Client: My target is coenzyme PQQ synthesis protein D (PqqD) from Bacteroidota: MFNFFRKKERVLPPFESLAAYPYKDKYFYRVASWQGKDKENILILDPNNPRVITLDPWPQIVFLAAKGKMTVQQYIEYMASTYTSKIPAALDDTIIYQINQLLEERLLRFSDVPVDLDPQHDKPRQ

My starting design is a 63-residue minibinder: RRNVIYYYYPDREEAERLFDLYESGRIDEDDLEEIFRETAPEDDVPVLLDHILEFFRRKEAAQ

Here is the predicted structure of the unmutated complex.
Amino acid sequence: MFNFFRKKERVLPPFESLAAYPYKDKYFYRVASWQGKDKENILILDPNNPRVITLDPWPQIVFLAAKGKMTVQQYIEYMASTYTSKIPAALDDTIIYQINQLLEERLLRFSDVPVDLDPQHDKPRQ
Amino acid sequence: RRNVIYYYYPDREEAERLFDLYESGRIDEDDLEEIFRETAPEDDVPVLLDHILEFFRRKEAAQ
């Protein structure tokens, strides 16, 4: 009954990058418009520079997940829960790196409270 | 992944050069479209042109 699939007893990686991350309890949300490019990819309309941006899969996943409803820690724990096999040891480090890169590009922001996205940033631009 | 690639169209230096040419009247919207058709993926050109022109026009109005 309890732990029939041993999901709650799966060994999480130490997540040392998450434990040390000063912003682990911040909600994160996107602050740029975007649109579909093809079935698998998006174009981000950079609000701060006269350019468009395309991303590798990981930063794109993080950007699209940045809806202001999860903290960094909650998001990493959620992503860990989606694995049916061994959880990558560097999962936290990978996600934190992408969040920091997107913050550096000013495509994400942090909040102390949950955020409703600006409608311009929530739905893909048409 | 720790080593990820962000692709920027155009890059910073090219964007600055294009703005200077556009602001000075040395190139126009048709020239920008032609430049983007030669340097960006074809399907991205309309999106790039629309966004870049909006950005340039806002930058001129703020100056």
């Amino acid at each position: 009954m309890f732990n029939f699939f041993r999901k709650k007893e799966r060994v999480l990686p130490p997540f040392e990058s998450l434990a040390a991350y000063p912003y682990k309890d911040k909600y994160f949300y996107r602050v740029a418009s975007w649109q579909g490019k093809d079935k698998e990819n998006i174009l981000i309309l950079d609000p701060n520079n006269p350019r468009v941006i395309t991303l590798d899969p990981w930063p794109q996943i993080v950007f699209l997940a940045a809806k202001g409803k999860m903290t960094v820690q909650q998001y990493i724990e959620y992503m860990a829960s989606t694995y049916t096999s061994k959880i990558p040891a560097a999962l936290d480090d990978t996600i934190i790196y992408q969040i920091n890169q997107l913050l550096e590009e000013r495509l994400l922001r942090f909040s102390d409270v949950p955020v409703d996205l600006d409608p311009q940033h929530d739905k893909p631009r048409q | 992944r720790r080593n990820v690639i962000y692709y920027y169209y155009p890059d910073r230096e090219e964007a600055e050069r294009l703005f200077d040419l556009y602001e000075s009247g040395r190139i126009d919207e048709d020239d920008l479209e032609e430049i983007f058709r030669e340097t960006a993926p074809e399907d991205d050109v309309p999106v790039l042109l629309d966004h870049i022109l909006e950005f340039f026009r806002r930058k001129e109005a703020a100056q």

Where does it sit?

Consultant: Every structure and binding effect here is predicted, not measured. The binder's third helix lies across the target's strand residues Leu43, Leu45 and Val52 and the loop around its Pro50. The binder's strand meets target Thr54.

Client: In your view, is mutating the binder's tyrosine 8 to leucine and isoleucine 52 to glutamate a gain or a loss for binding?

Consultant: Seemingly a loss, with no reliable pose predicted. Binder Tyr8, in the strand, only grazes the target, while Ile52, in the third helix, rests on target Pro50. A carboxylate probably suits that nonpolar ring poorly, though either mutation could be responsible.

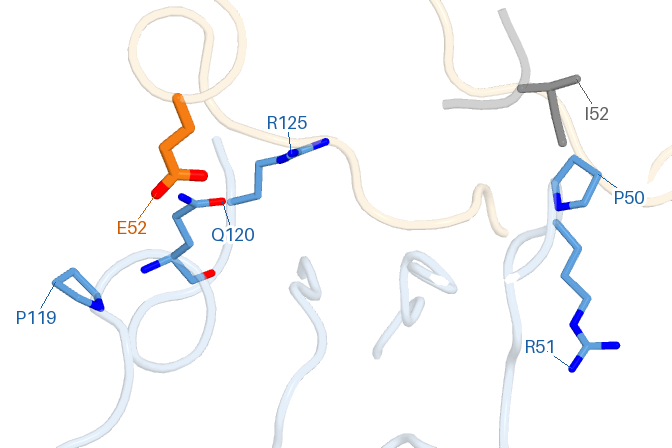
Isoleucine 52 to glutamate, overlaid on the earlier pose, with the old side chain gray, the new orange, and target residues including Pro50 and Arg51 blue. Throughout, dashed lines are the polar contacts of just the one model drawn; only those that persist from model to model count as bonds in the text.

Client: Would arginine 12 to threonine with phenylalanine 55 to valine disrupt binding?

Consultant: Yes, predicted binding is disrupted, and the mutant has no dependable placement. Binder Arg12, in the first helix, has no stable partner, but Phe55 covers the target's Asn48, Asn49 and Pro50. Valine may be too small to replace that ring.

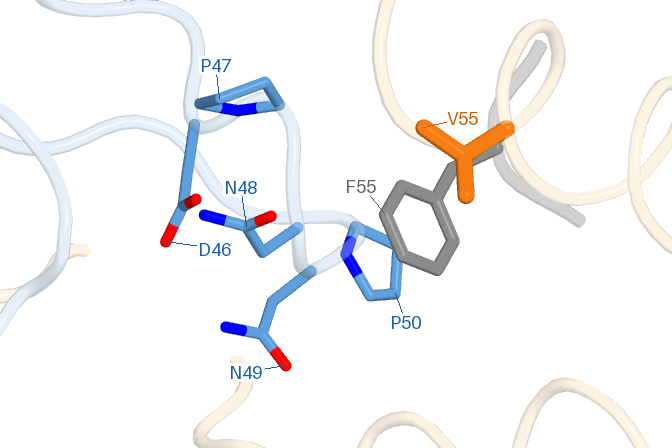
Phenylalanine 55 to valine, beside target Asn48, Asn49 and Pro50.

Client: How would you classify binding after arginine 2 to methionine and aspartate 44 to phenylalanine?

Consultant: Unchanged, by prediction. Binder position 2 skims the target either way. In the third helix, Phe44 gives up aspartate's salt bridge to target Lys37 but leans on that lysine and Leu43, so nonpolar contact may compensate.

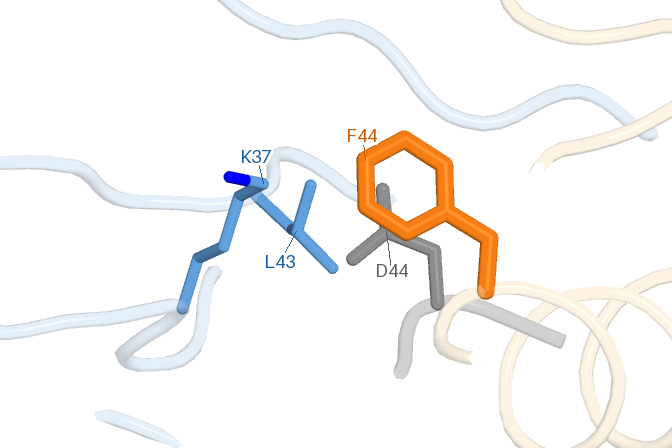
Aspartate 44 to phenylalanine, beside target Lys37 and Leu43.

Client: Does valine 47 to tyrosine with isoleucine 52 to tyrosine hurt or help?

Consultant: It hurts predicted binding. Binder Val47 sits against target Gln35 and Leu43, and binder Ile52 against target Pro50. Bulky rings may crowd this helix face, but the mutant's position is too uncertain to tell.

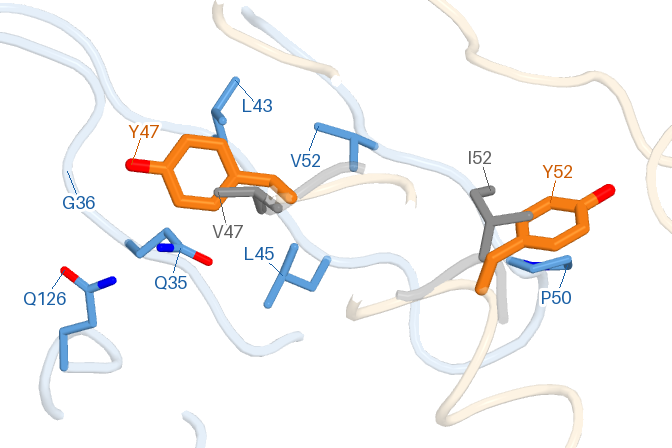
Valine 47 and isoleucine 52 to tyrosine, near target Gln35, Leu43 and Pro50.

Client: Is the interaction likely to be reinforced by valine 4 to serine and proline 41 to glutamine?

Consultant: No, it is predicted to stay about as it is. Both lie in binder loops that previously made little contact. Ser4 now pairs its backbone with target Asp56, and Gln41 hydrogen-bonds to target Lys37. Such bonds may only repay the cost of displacing water.

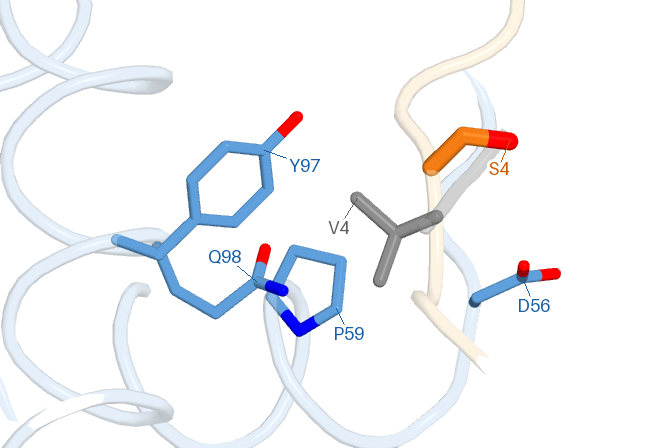
Valine 4 to serine, near target Asp56, Pro59 and Gln98.

Client: Would arginine 2 to leucine, proline 10 to isoleucine and arginine 12 to tyrosine tighten or loosen the grip?

Consultant: Loosen it, in the prediction, leaving no trustworthy pose. These binder residues have at most glancing contacts, which don't explain the loss. Pro10 might help shape the loop after the strand.

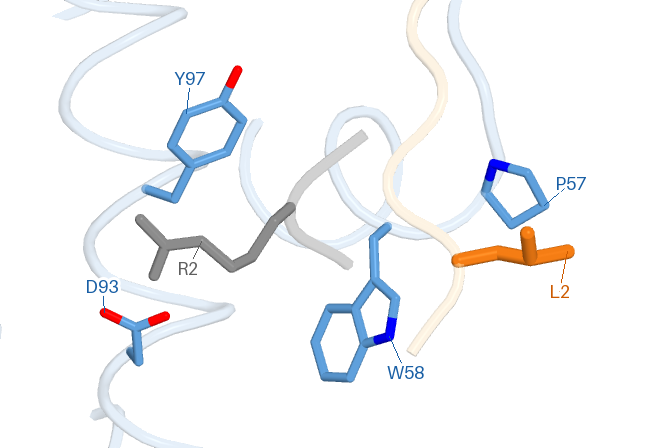
Arginine 2 to leucine, overlaid on the earlier pose near target Trp58 and Tyr97.

Client: Is leucine 48 to phenylalanine with histidine 51 to tyrosine a gain or a loss?

Consultant: A predicted loss. Both binder residues touch target Val52, and His51 also meets target Leu45 and hydrogen-bonds to the backbone of target Asp46 and Arg51. Larger rings may not fit there, and no clear arrangement emerges.

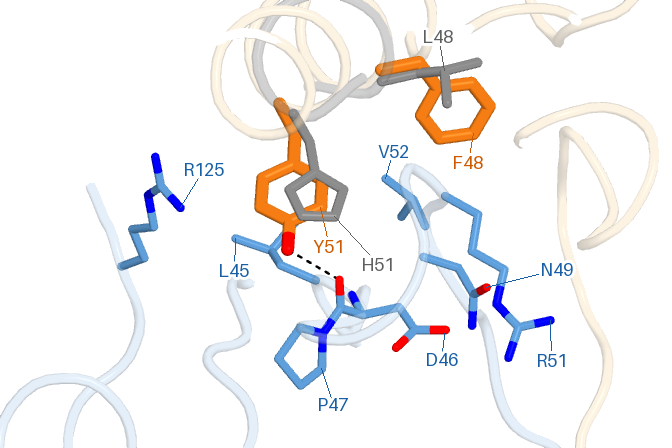
Histidine 51 to tyrosine and leucine 48 to phenylalanine, near target Leu45, Asp46 and Val52.

Client: Would valine 47 to alanine with isoleucine 52 to lysine disrupt binding?

Consultant: Yes, disruption is expected, and the docking becomes uncertain. Alanine offers less surface to target Leu43, while lysine brings charge toward target Pro50. Either could erode the helix's nonpolar contact.

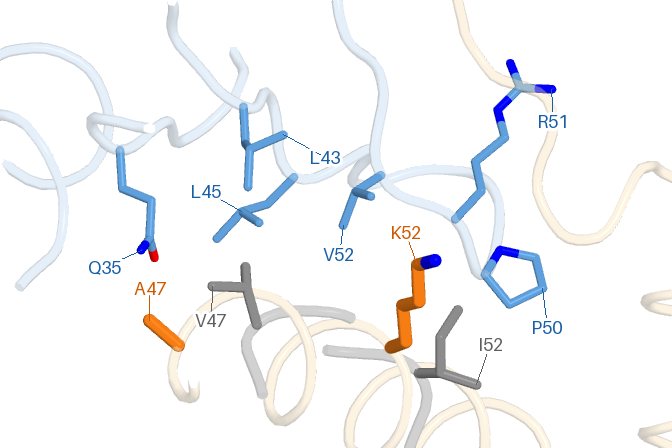
Valine 47 to alanine and isoleucine 52 to lysine, overlaid on the earlier pose near target Leu43 and Pro50.

Client: Classify binding after proline 10 to arginine and leucine 48 to serine.

Consultant: Decreased, as computed, without a convincing pose. Small, polar serine probably cannot cover target Val52 as binder Leu48 does, although losing the loop proline may also matter.

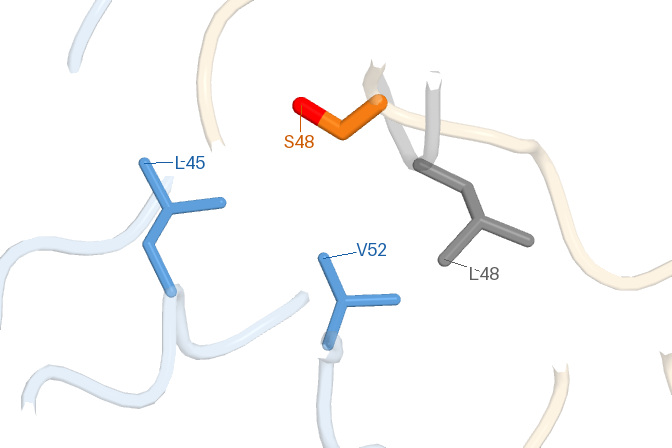
Leucine 48 to serine, beside target Leu45 and Val52.

Client: Does tyrosine 6 to asparagine with arginine 58 to isoleucine hurt or help?

Consultant: Neither, in the prediction. Binder Tyr6 only brushes the target, whereas Asn6 pairs backbones with target Thr54 and touches Leu55. Binder Val4 also pairs with target Asp56, and Ile58 loses arginine's faint contact with target Pro47. Closer strand pairing evidently does not guarantee a gain.

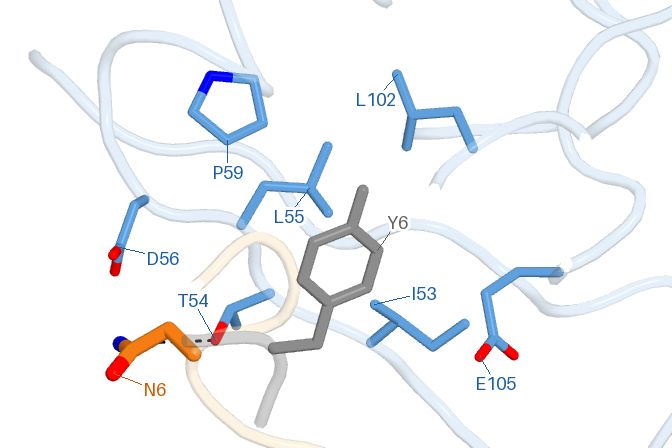
Tyrosine 6 to asparagine, beside target Thr54, Leu55 and Asp56.

Client: Are tyrosine 6 to valine, tyrosine 9 to leucine and isoleucine 52 to aspartate likely to reinforce the interaction?

Consultant: No, they are predicted to undermine it, and the mutant cannot be placed reliably. The binder's tyrosines make only marginal contact, so suspicion falls on again swapping Ile52 for a charge beside target Pro50. The starting sequence remains the best design so far.

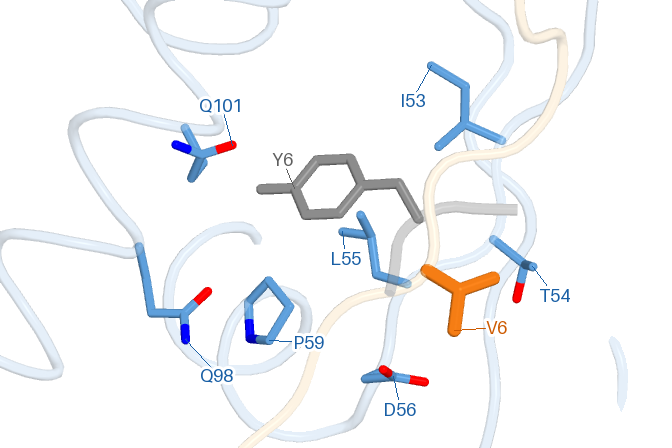
Tyrosine 6 to valine, beside target Ile53, Thr54 and Leu55.

Client: Would tyrosine 6 to arginine with histidine 51 to valine tighten or loosen the grip?

Consultant: Tighten it, as modelled, making this the best design so far. Binder Arg6 pairs backbones with target Thr54 and forms a salt bridge with Asp56. Binder Val51 gives up histidine's hydrogen bonds but nestles against target Leu45, Pro47 and Val52. Elsewhere, binder Arg12 gains a hydrogen bond to the backbone of target Asn48, while binder Ile52 leaves target Pro50. Charge pairing and compact nonpolar fit could both contribute, and both mutations carry forward.

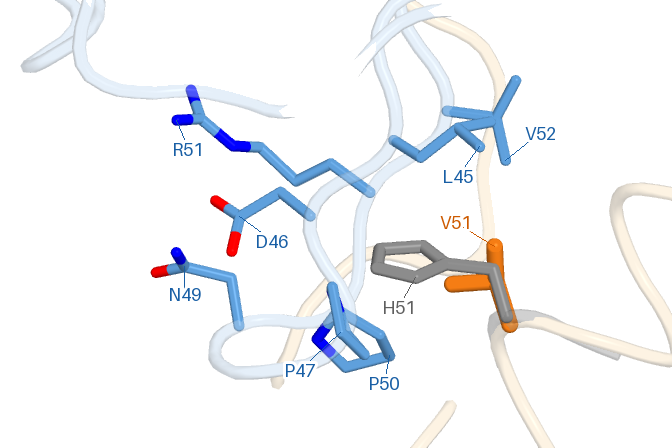
Histidine 51 to valine, near target Leu45, Pro47 and Val52.

Client: On that design, are asparagine 3 to glutamine, isoleucine 5 to glycine and valine 51 to arginine a gain or a loss?

Consultant: Seemingly a large loss, with no credible pose predicted. Binder Asn3 is peripheral, but Ile5 lies against target Leu55, Gln101 and Glu105. Glycine removes that side chain and may loosen the strand, while arginine puts a long, charged group into valine's largely nonpolar seat.

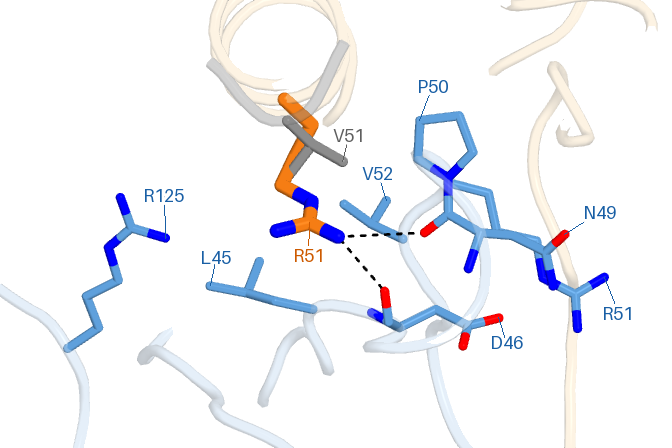
Valine 51 to arginine, near target Leu45, Val52 and Arg125.

Client: Would isoleucine 5 to phenylalanine with valine 51 to proline disrupt binding?

Consultant: Yes, predicted binding is severely disrupted, and the pose is unresolved. Proline lacks a backbone amide hydrogen and may distort the helix over target Leu45 and Val52. A rigid ring may also fit isoleucine's place beside target Leu55 poorly.

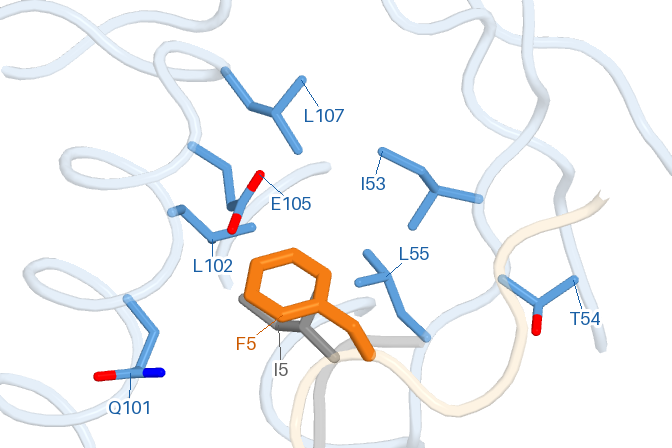
Isoleucine 5 to phenylalanine, near target Leu55, Gln101 and Glu105.

Client: Classify binding after isoleucine 5 to methionine, tyrosine 9 to glutamine and aspartate 44 to valine.

Consultant: Increased, by prediction, so all three enter the best design so far. Flexible Met5 keeps isoleucine's partners and also reaches target Ile53 and Leu102. Binder Gln9 meets target Arg51, where tyrosine had no lasting contact. Val44 trades the salt bridge with target Lys37 for contact with target Leu43 and Val52. Broader nonpolar coverage may outweigh some contact lost at binder Arg12 and Val51, but no single mutation can take the credit.

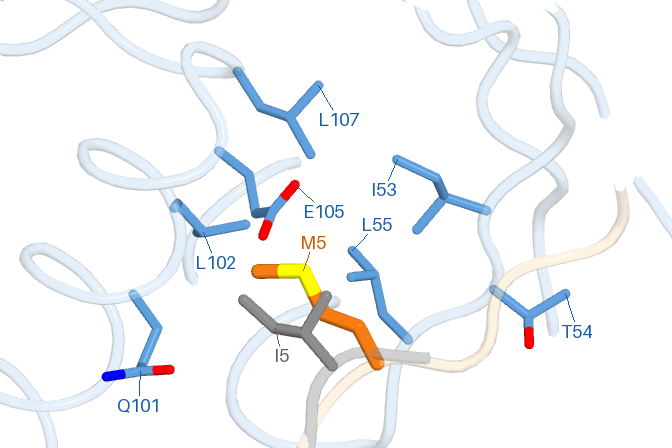
Isoleucine 5 to methionine, near target Ile53, Leu55 and Leu102.

Client: Do arginine 6 to lysine, valine 47 to leucine and phenylalanine 55 to proline hurt or help?

Consultant: They hurt predicted binding badly, leaving no settled pose. Lysine could in principle keep the backbone bond to target Thr54. Leucine may crowd valine's place among target Leu43, Leu45 and Val52, while proline removes the ring on target Pro50 and probably bends the helix.

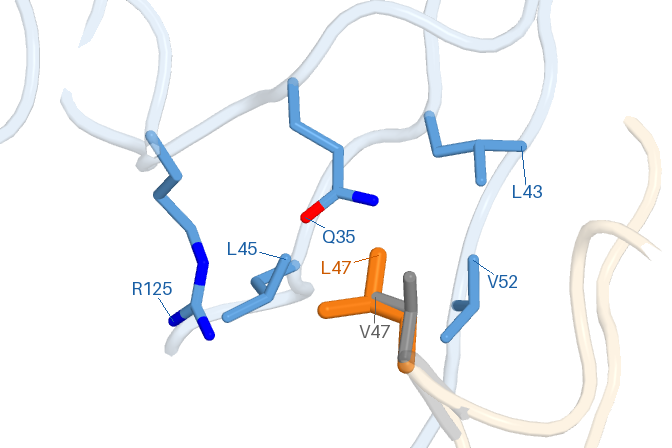
Valine 47 to leucine, near target Leu43, Leu45 and Val52.

Client: Is the interaction likely to be reinforced by valine 4 to glutamate and isoleucine 35 to arginine?

Consultant: Yes, greatly reinforced in the prediction, and both join the best design so far. Binder Glu4 keeps valine's backbone bond to target Asp56 and exchanges contact with target Pro59 and Gln101 for a hydrogen bond to Gln98. However, its charge sits near the like charge of Asp56. Binder position 35, in the second helix, has no consistent target contact before or after. The contacts don't fully explain so large a gain.

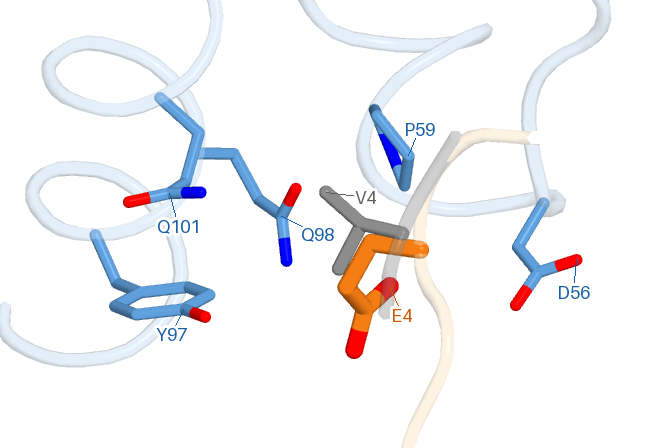
Valine 4 to glutamate, near target Asp56, Gln98 and Gln101.

Client: Would arginine 1 to serine with phenylalanine 55 to tyrosine tighten or loosen the grip?

Consultant: Neither, likely, as predicted binding is about the same. Binder Ser1 just reaches target Asp56, where arginine had no steady partner. Tyr55 loses target Asn48 but still covers Asn49 and Pro50, suggesting either ring serves. Neither mutation is kept.

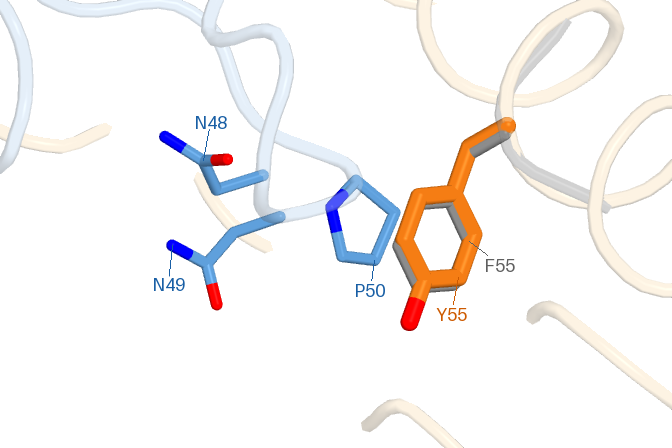
Phenylalanine 55 to tyrosine, beside target Asn48, Asn49 and Pro50.

Client: Which design is best overall?

Consultant: The one carrying Glu4, Met5, Arg6, Gln9, Arg35, Val44 and Val51: RRNEMRYYQPDREEAERLFDLYESGRIDEDDLEERFRETAPEDVVPVLLDVILEFFRRKEAAQ

It is predicted to bind far better than the start, with a confidently modelled interface.

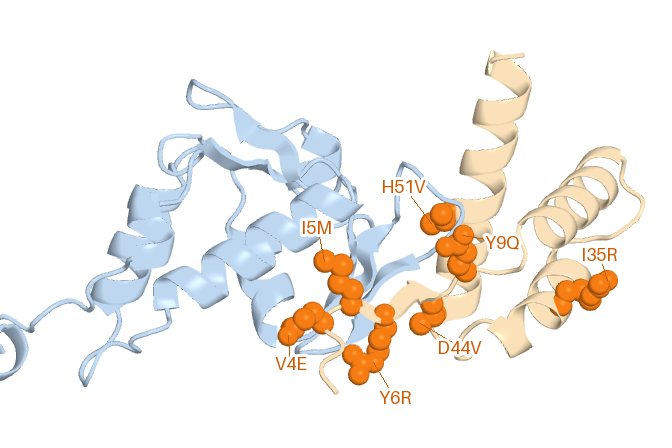
The final complex, with the target pale blue, the binder pale orange and side chains that differ from the start as orange spheres.

Client: So what does this target want from a binder?

Consultant: The predictions favor a strand and a helix working together. Binder positions 4, 6 and 8 pair their backbones with target Asp56, Thr54 and Val52. Along that stretch, the favored design has flexible, nonpolar Met5 against target Leu55 and Leu102, positive Arg6 beside target Asp56, and hydrogen-bonding Glu4, Tyr7 and Gln9 for target Gln98, Glu105 and Arg51.

On the helix, they favor compact valines at binder positions 44, 47 and 51, plus Leu48, over the target's Leu43, Leu45 and Val52, though position 44 also tolerates phenylalanine. Nonpolar Ile52 and an aromatic ring at binder position 55 cover target Pro50. At the rim, binder Asp43 and Asp50 form salt bridges with target Lys37 and Arg125.

The warnings are inferences, because every mutant combines changes. In the binder, the predictions argue against proline within this helix, charge at 52, arginine or tyrosine at 51, resizing 47 or 48, losing the ring at 55, replacing Pro10, and glycine or phenylalanine at 5.